# Nanobody variants against an S-protein homolog

The target was an S-protein homolog from Erythranthe guttata.

Target sequence: MASEKRKCIITPKYTIYVANSLPSDSPQLRLHCASKDDDLGFHNLTTGQIFKWDFCNSYIQNTLFFCHLWWGSKDRAFVVFSSKHRNECFSHSCYWEADPEGILFDGVYPPQILVKYYDWKNASGI

Starting nanobody, numbered sequentially along the chain: QVQLVESGGGLVQVGGSLRLSCVVSGSIPSNNVMGWYRQAPGKRREMVADINNYGIANYAGSVKGRFTISRDNAKKTSYLQMNNVKPEDTGVYYCRLVSEEIYWGQGTQVTVSS

Co-folded model of the target and the binder:
Amino acid sequence: MASEKRKCIITPKYTIYVANSLPSDSPQLRLHCASKDDDLGFHNLTTGQIFKWDFCNSYIQNTLFFCHLWWGSKDRAFVVFSSKHRNECFSHSCYWEADPEGILFDGVYPPQILVKYYDWKNASGI
Amino acid sequence: QVQLVESGGGLVQVGGSLRLSCVVSGSIPSNNVMGWYRQAPGKRREMVADINNYGIANYAGSVKGRFTISRDNAKKTSYLQMNNVKPEDTGVYYCRLVSEEIYWGQGTQVTVSS
Repeated sequence: MASEKRKCIITPKYTIYVANSLPSDSPQLRLHCASKDDDLGFHNLTTGQIFKWDFCNSYIQNTLFFCHLWWGSKDRAFVVFSSKHRNECFSHSCYWEADPEGILFDGVYPPQILVKYYDWKNASGI
Repeated sequence: QVQLVESGGGLVQVGGSLRLSCVVSGSIPSNNVMGWYRQAPGKRREMVADINNYGIANYAGSVKGRFTISRDNAKKTSYLQMNNVKPEDTGVYYCRLVSEEIYWGQGTQVTVSS
């Protein structure tokens, strides 16, 4: 997929990464990420693949991106970026990784210390 | 040179309470996020709570309603009030500060006994 280089004139550019670190013999990771202004569509990732995008943080500090991830019978929806907590992405990179233990995060790319932020949920709430 | 020093860990009975403190020494930017993270033996470090410089906090689902994070910007200190503790709250609790860099404390042990 070709991507356009994004120019940020006044505000910092951030890059969000969503990586599949699930076992290759398990279902592929499906994801859907969006903000109020941008719908990034549905994507399927094989183990080791990364879906990434750039954006400019809004001047009024109200940028919010969500992702919904599916792994077989499990799923999780969560905030991948919020202007009110942009310091979590202290290098202007927000790295999220799908792992059997849950959804992991580091504010630098490549990641150094991955920390679990969310558990997987069963799709029926179980 | 920024250093984070946790205190307040120890042994606590199930259902009890404990308050952790993290004092930051050195010069830090005012726009930062302070947080508490924990790691049980054999498990990955996990987020417990964080709080930005305006007092906006986030919590892990497993601790929401039981734990409260707060901060005193004048004292450069964050607090984690742990109420109604459960055995699964046992672990090493780490203070973290993020601004233009990430800083971790060395951790304080919390052990919940029955």

Nobody measured binding here: every structure and outcome that follows is a computed prediction.

## 1. Asn32→Asp

The predicted effect of Asn32→Asp, in the nanobody's CDR1, was detrimental relative to the parent, our name for the best design so far. Both side chains only grazed target Asn87, so the changes lay elsewhere. Binder Asn31 lost a hydrogen bond to Asn87, while binder Asp50 and Ile56 lost their hold on target His85. The new charge may have unsettled the loop, and we kept the starting design.

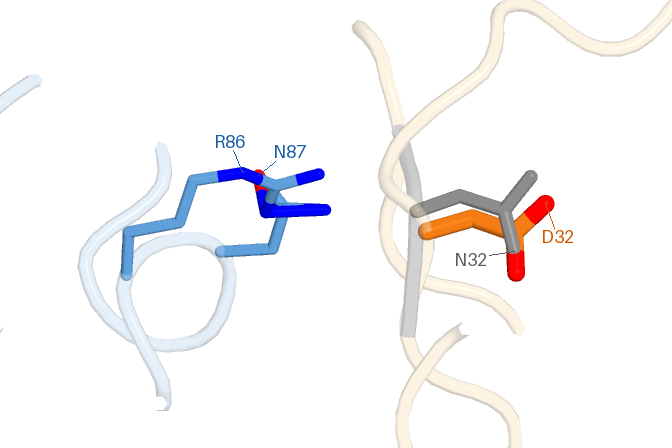
Asn32→Asp near target Arg86 and Asn87, with the old side chain gray, the new one orange and target residues blue. In every panel, a dashed line is a polar contact in that particular model; some don't hold up in repeat predictions, and the text doesn't count them.

## 2. Val98→Ile

With Val98→Ile in CDR3, predicted affinity was severely compromised. Valine had rested against target Asn87 and Phe90, whereas isoleucine lay against Glu88 and Phe90. Binder Trp104 picked up target Ile113, but the salt bridge from binder Arg96 to target Glu88 disappeared, as did the hydrogen bond from binder Asp50 to His85. One extra methylene was apparently enough to crowd this polar patch, so valine stayed.

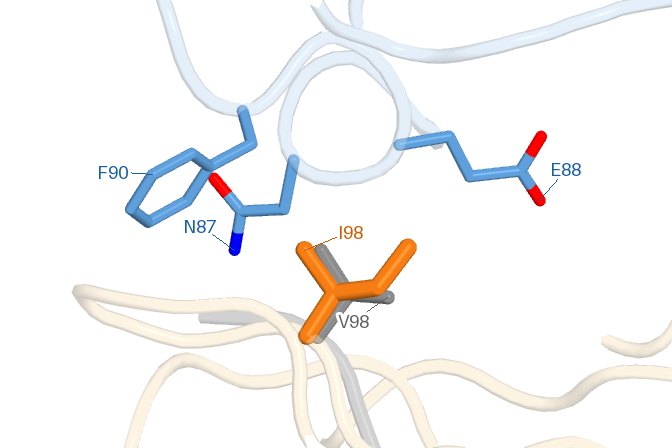
Val98→Ile with target Asn87, Glu88 and Phe90.

## 3. Arg96→Val and Ser99→Tyr

The binder bearing Arg96→Val and Ser99→Tyr, both in CDR3, was predicted to engage the target far less tightly than the parent. Arg96 had formed the salt bridge with target Glu88, and Ser99 had just brushed Asn87 and Phe90. The variant could not be placed reliably, so we had no new contacts to read. Removing the charge partner or adding a bulky ring could each have been responsible, and neither replacement was kept.

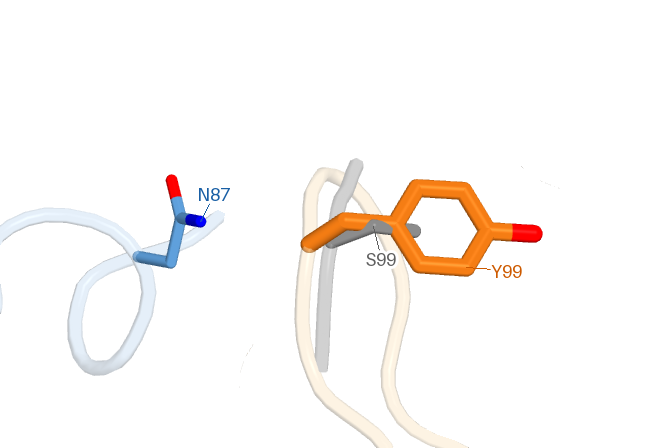
Ser99→Tyr near target Asn87, with the variant laid onto the parent's pose.

## 4. Val33→Gln and Asp50→Thr

Together, Val33→Gln in CDR1 and Asp50→Thr in CDR2 enhanced predicted affinity. Valine had hardly reached the target, but glutamine hydrogen-bonded to its His85 and packed against its Glu88. Asp50 had bonded to His85 at the price of sitting near the like charge of Glu88; threonine was neutral and only skimmed both.

Elsewhere, binder Arg44 gained a hydrogen bond to the backbone of target Leu114, and binder Ile56 settled against target Lys84, although binder Asn31 and Asn58 lost their bonds to Asn87 and His85, respectively. Longer polar reach and relief of repulsion were both plausible reasons, and we could not divide the credit. This variant became the parent.

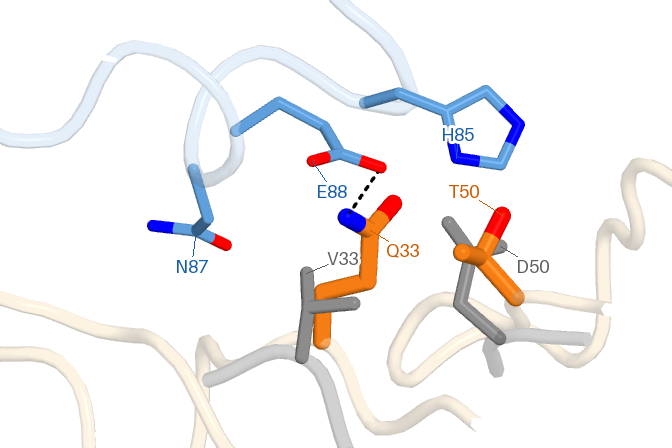
Val33→Gln and Asp50→Thr with target His85, Asn87 and Glu88.

## 5. Thr50→Leu and Glu100→Leu

For the variant with Thr50→Leu in CDR2 and Glu100→Leu in CDR3, predicted binding persisted about unchanged. Leu50 packed against target Glu88, which threonine had only skimmed, and Leu100 stayed as peripheral to target Phe90 as glutamate had been. Binder Asn31 regained a bond to Asn87, and binder Gln33 and Asn58 leaned on His85. The added contact brought no clear benefit, so the parent stood.

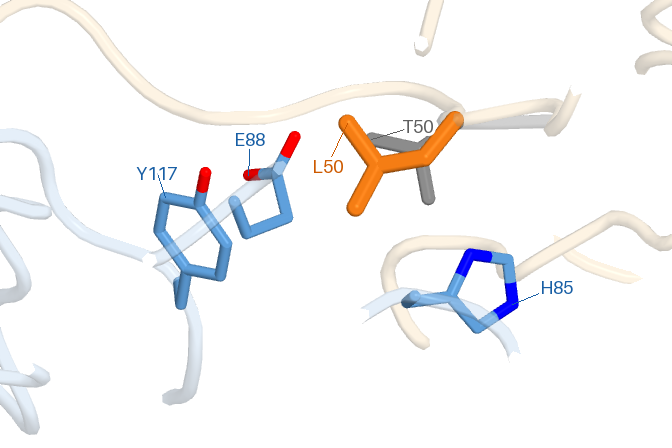
Thr50→Leu with target His85, Glu88 and Tyr117.

## 6. Ala57→Tyr

The modelled effect of Ala57→Tyr in CDR2 was unfavorable. Alanine had lightly touched target His85, and the much larger tyrosine found no stable partner. In the framework, binder Arg44 lost its backbone bond to target Leu114, and binder Glu46 came away from target Lys116. The ring may have shifted how the nanobody sat, though the local contacts did not show how. We retained alanine.

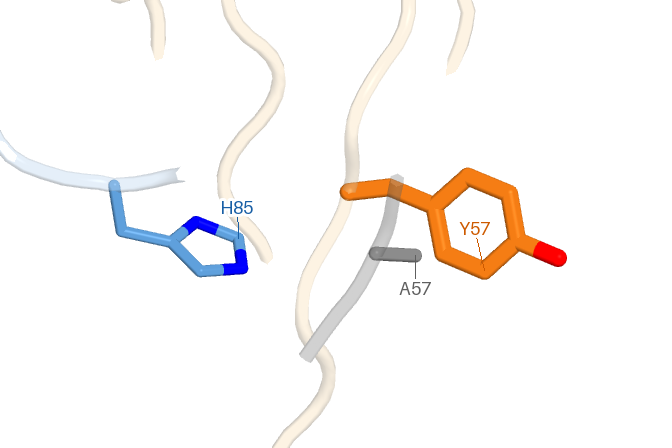
Ala57→Tyr near target His85.

## 7. Asn32→Ser

Predicted affinity was badly compromised by Asn32→Ser in CDR1. Serine, like asparagine, merely grazed target Asn87. Binder Asn31 gained a backbone hydrogen bond to that residue, while binder Arg44 lost its bond to target Leu114. These small changes did not explain so large a drop. Since aspartate had also fared poorly, Asn32 perhaps helped to shape the loop, and it stayed.

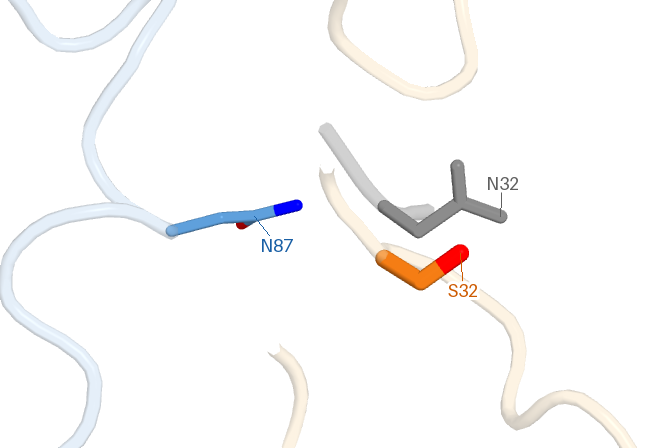
Asn32→Ser beside target Asn87.

## 8. Glu100→Val

The binder bearing Glu100→Val in CDR3 was expected to engage the target about as tightly as the parent. Both residues made only glancing contact with target Phe90, and no other contacts changed. A hydrophobic side chain helps mainly when it can be buried, and this one presumably had little to bury itself against. The parent was unchanged.

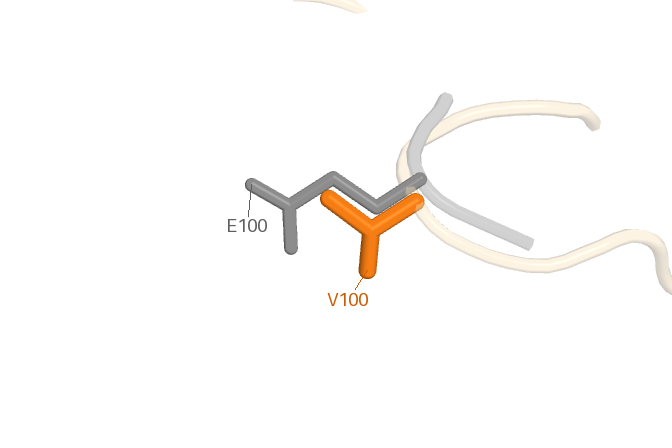
Glu100→Val, with no target residue close enough to be drawn.

## 9. Thr50→Lys

The Thr50→Lys replacement in CDR2 sharply reduced predicted affinity. Yet the contacts looked attractive: where threonine had only skimmed target His85 and Glu88, lysine packed against both and formed a salt bridge with Glu88. Binder Asn31 also bonded to target Asn87.

The contacts alone did not account for this outcome. Lysine is costly to strip of water, and Glu88 already had a positive partner in binder Arg96, so another charge may have been a burden. We kept threonine.

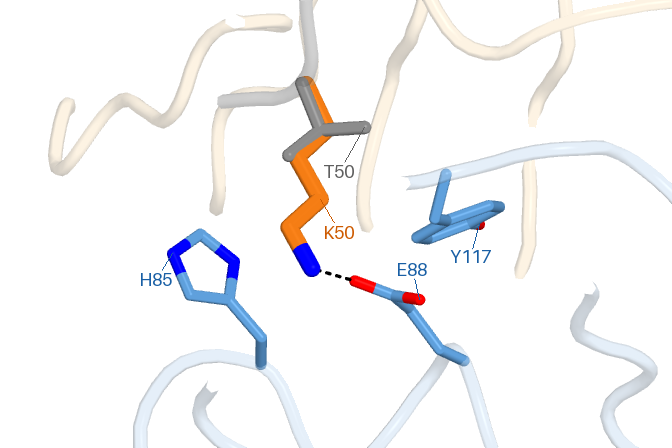
Thr50→Lys with target His85, Glu88 and Tyr117.

## 10. Asn31→Asp

For the Asn31→Asp variant, altered in CDR1, predicted binding improved. In the parent, asparagine had sat at the fringe of target Arg86 and Asn87. Aspartate, almost the same shape but negatively charged, formed a salt bridge with Arg86, and no other contacts changed. That pointed to charge pairing as the reason, and this variant became the parent.

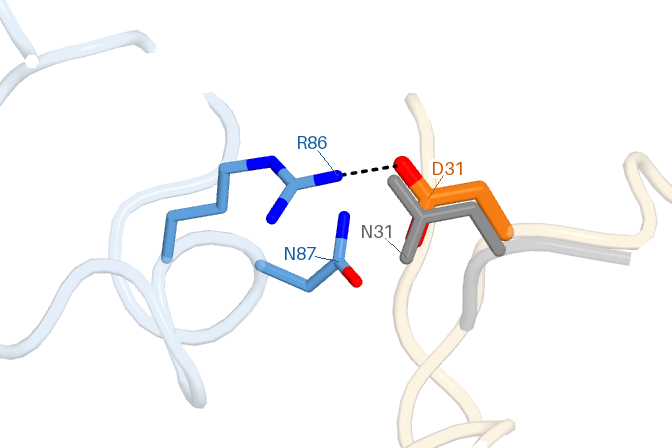
Asn31→Asp with target Arg86 and Asn87.

## 11. Asp31→Thr

The computed effect of Asp31→Thr, at the same CDR1 position, was strongly detrimental. The salt bridge to target Arg86 gave way to faint contact with Arg86 and Asn87, and binder Arg44 no longer packed against target Val115. With both neutral residues trailing aspartate, the negative charge seemed to be what this position needed. Asp31 remained.

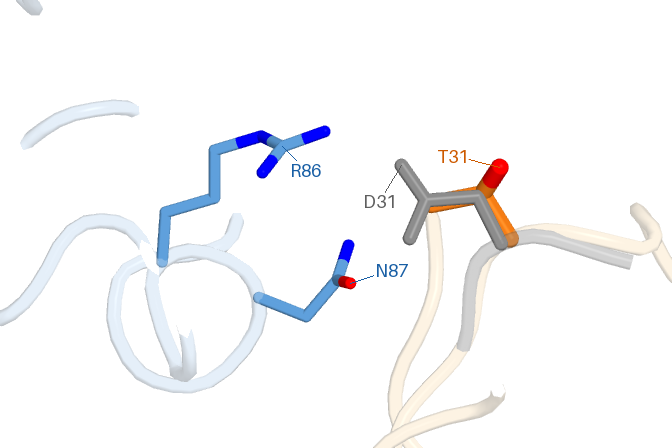
Asp31→Thr with target Arg86 and Asn87.

## 12. Asn52→Thr

Predicted affinity was essentially unaltered by Asn52→Thr in CDR2. Asparagine had hydrogen-bonded to the backbone of target Lys84, while threonine only brushed Lys84 and His85. Binder Arg44 again lost its packing on target Val115. The asparagine's bond was evidently dispensable, perhaps because water could serve nearly as well. We stayed with the parent.

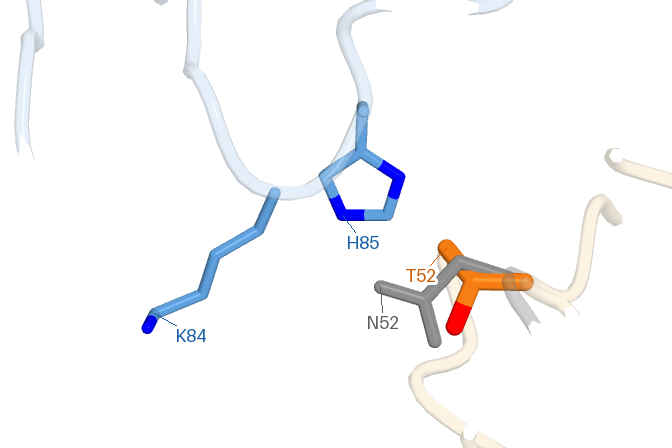
Asn52→Thr with target Lys84 and His85.

## 13. Ile102→Arg

The binder bearing Ile102→Arg in CDR3 was predicted to engage the target more tightly than the parent. Isoleucine had simply packed against target Phe90. Arginine preserved that packing and added a salt bridge to target Asp106 and a hydrogen bond to target Gln112. Its long stem and charged tip probably suited a site with an aromatic ring close by and polar partners beyond.

Binder Asp31 also gained a bond to target Asn87, binder Gln33 packed against His85, and binder Arg45 took over from Arg44 against target Val115. We carried this variant forward as the parent.

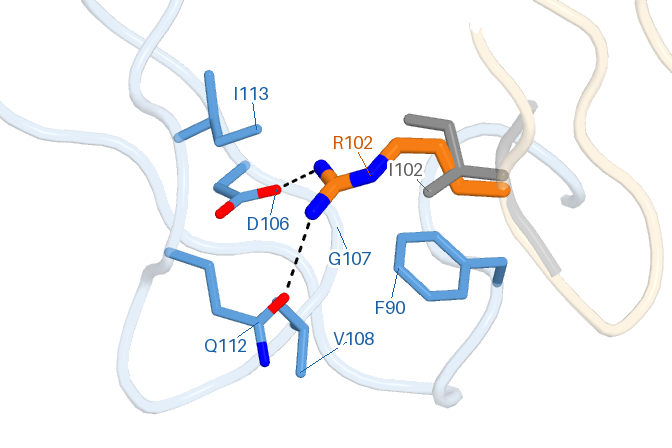
Ile102→Arg with target residues including Phe90, Asp106, Gln112 and Ile113.

## 14. Glu100→Met

The Glu100→Met replacement in CDR3 was neutral with respect to predicted affinity. Even flexible methionine did no more than graze target Phe90, just as glutamate had. Binder Arg102 gained packing on target Ile113, while binder Asn58 let go of target His85. Position 100 again appeared to contribute little, and we left it as glutamate.

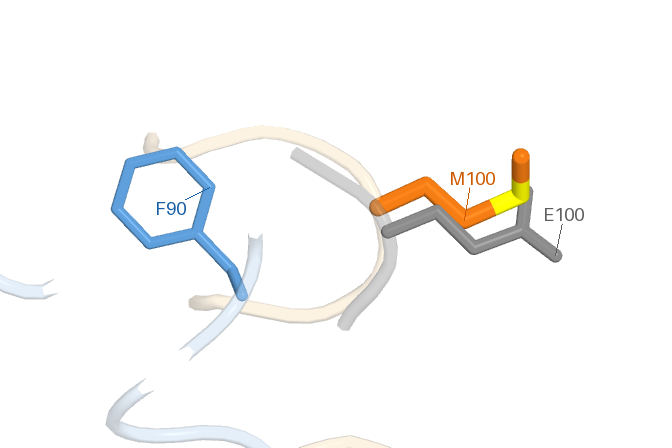
Glu100→Met near target Phe90.

## 15. Gln33→Asn

For the Gln33→Asn variant, altered in CDR1, predicted binding held roughly steady. Glutamine had bonded to and packed against target His85 and Glu88. The shorter asparagine kept a hydrogen bond to Glu88 and rested against Asn87 instead. Binder Asn58 lost its packing on His85, and binder Arg96 and Arg102 lost hydrogen bonds to target Tyr117 and Gln112, respectively. Either amide seemed adequate, possibly because both reached Glu88, and glutamine stayed.

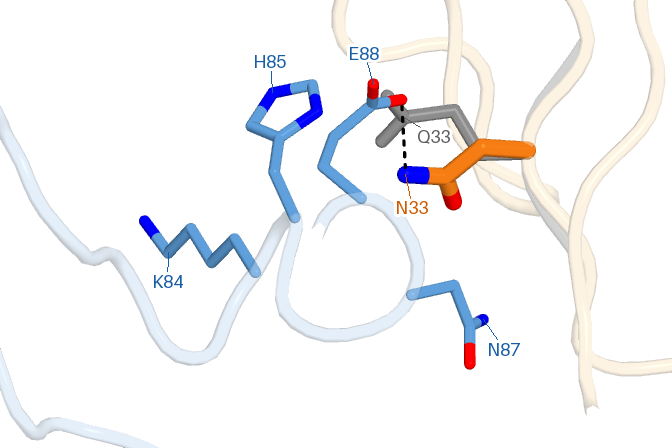
Gln33→Asn with target Lys84, His85, Asn87 and Glu88.

## 16. Asn52→Thr and Asn58→Tyr

The combined effect of Asn52→Thr and Asn58→Tyr in CDR2 was predicted to be neutral. Thr52 again gave up the bond to the backbone of target Lys84, and binder Ile56 lost its packing there. Asn58 had bonded to and packed against target His85, whereas tyrosine made both kinds of contact with target Tyr118. This looked like an even exchange of partners, and we adopted neither replacement.

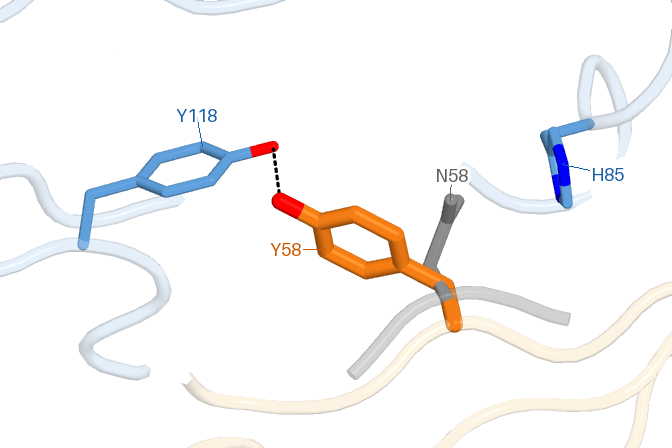
Asn58→Tyr with target His85 and Tyr118.

## 17. Asn32→Arg

With Asn32→Arg in CDR1, predicted affinity was heavily compromised. Asparagine had grazed target Asn87, and arginine made no lasting contact at all. Next door, binder Asp31 lost both its salt bridge to Arg86 and a hydrogen bond to Asn87, while binder Asn58 lost its bond to His85. A new salt bridge from binder Glu46 to target Lys116, and packing of binder Val98 on Glu88, did not compensate.

Acidic, small and basic replacements had now all lowered predicted binding, which suggested a structural role for Asn32. We kept it.

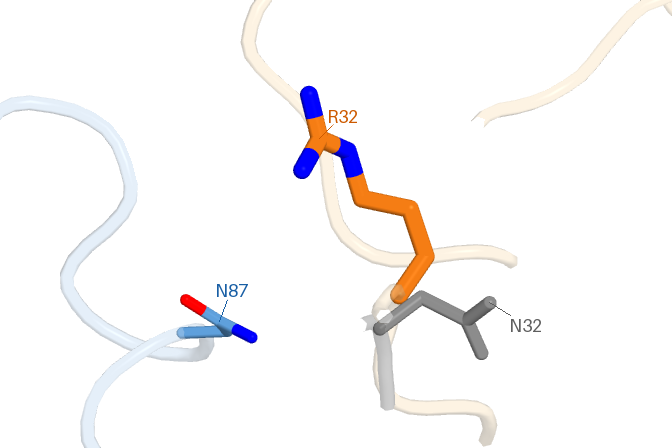
Asn32→Arg near target Asn87.

## 18. Glu100→Lys

The binder bearing Glu100→Lys in CDR3 was modelled to engage the target about as tightly as the parent. Lysine, like glutamate, stayed at the edge of target Phe90. Binder Arg44 gained a backbone bond to target Leu114, while binder Arg45 and Asn58 lost contact with Val115 and His85, respectively. Even reversing the charge mattered little, as we would expect at an exposed position, so the parent stood.

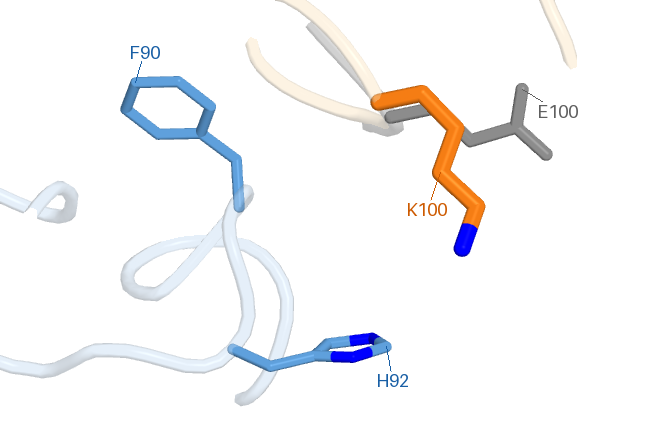
Glu100→Lys near target Phe90 and His92.

## The resulting design

The best design overall came from variant 13 and carried Asn31→Asp, Val33→Gln, Asp50→Thr and Ile102→Arg. It was predicted to bind far better than the starting nanobody, with a confidently modelled interface.

Final sequence: QVQLVESGGGLVQVGGSLRLSCVVSGSIPSDNQMGWYRQAPGKRREMVATINNYGIANYAGSVKGRFTISRDNAKKTSYLQMNNVKPEDTGVYYCRLVSEERYWGQGTQVTVSS

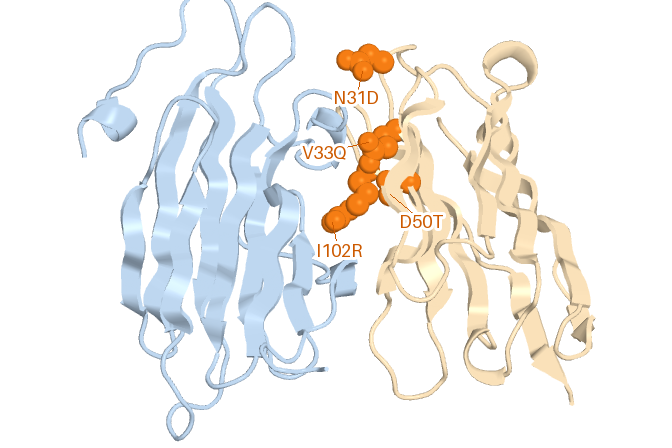
The final complex, with the target pale blue, the binder pale orange and the side chains that differ from the start shown as orange spheres.

So what did this target want? The predictions favored charges with well-placed partners: binder Asp31 facing target Arg86, Arg96 facing Glu88, and Arg102 lying across Phe90 to reach Asp106 and Gln112. Arg96 was never replaced alone, so its importance was less certain. Around target His85 and Glu88, they favored an amide at binder position 33 together with an uncharged residue at 50, and beside Phe90, a compact valine at 98.

The framework supplied the rest of the modelled interface, although no replacement tested it. Binder Arg45 and Met47 paired backbone to backbone with target Lys116, Tyr37 lay against Val115 and Tyr117, and Arg44 formed a salt bridge with Glu101.

Binder positions 52, 58 and especially 100 tolerated the replacements tried, with no predicted gain. The predictions argued against replacing Asn32, removing the charge at 31, enlarging Val98, and placing lysine at 50 or tyrosine at 57. Above all, they favored polar contacts that fitted in with their neighbors, since a new salt bridge alone did not ensure tighter predicted binding.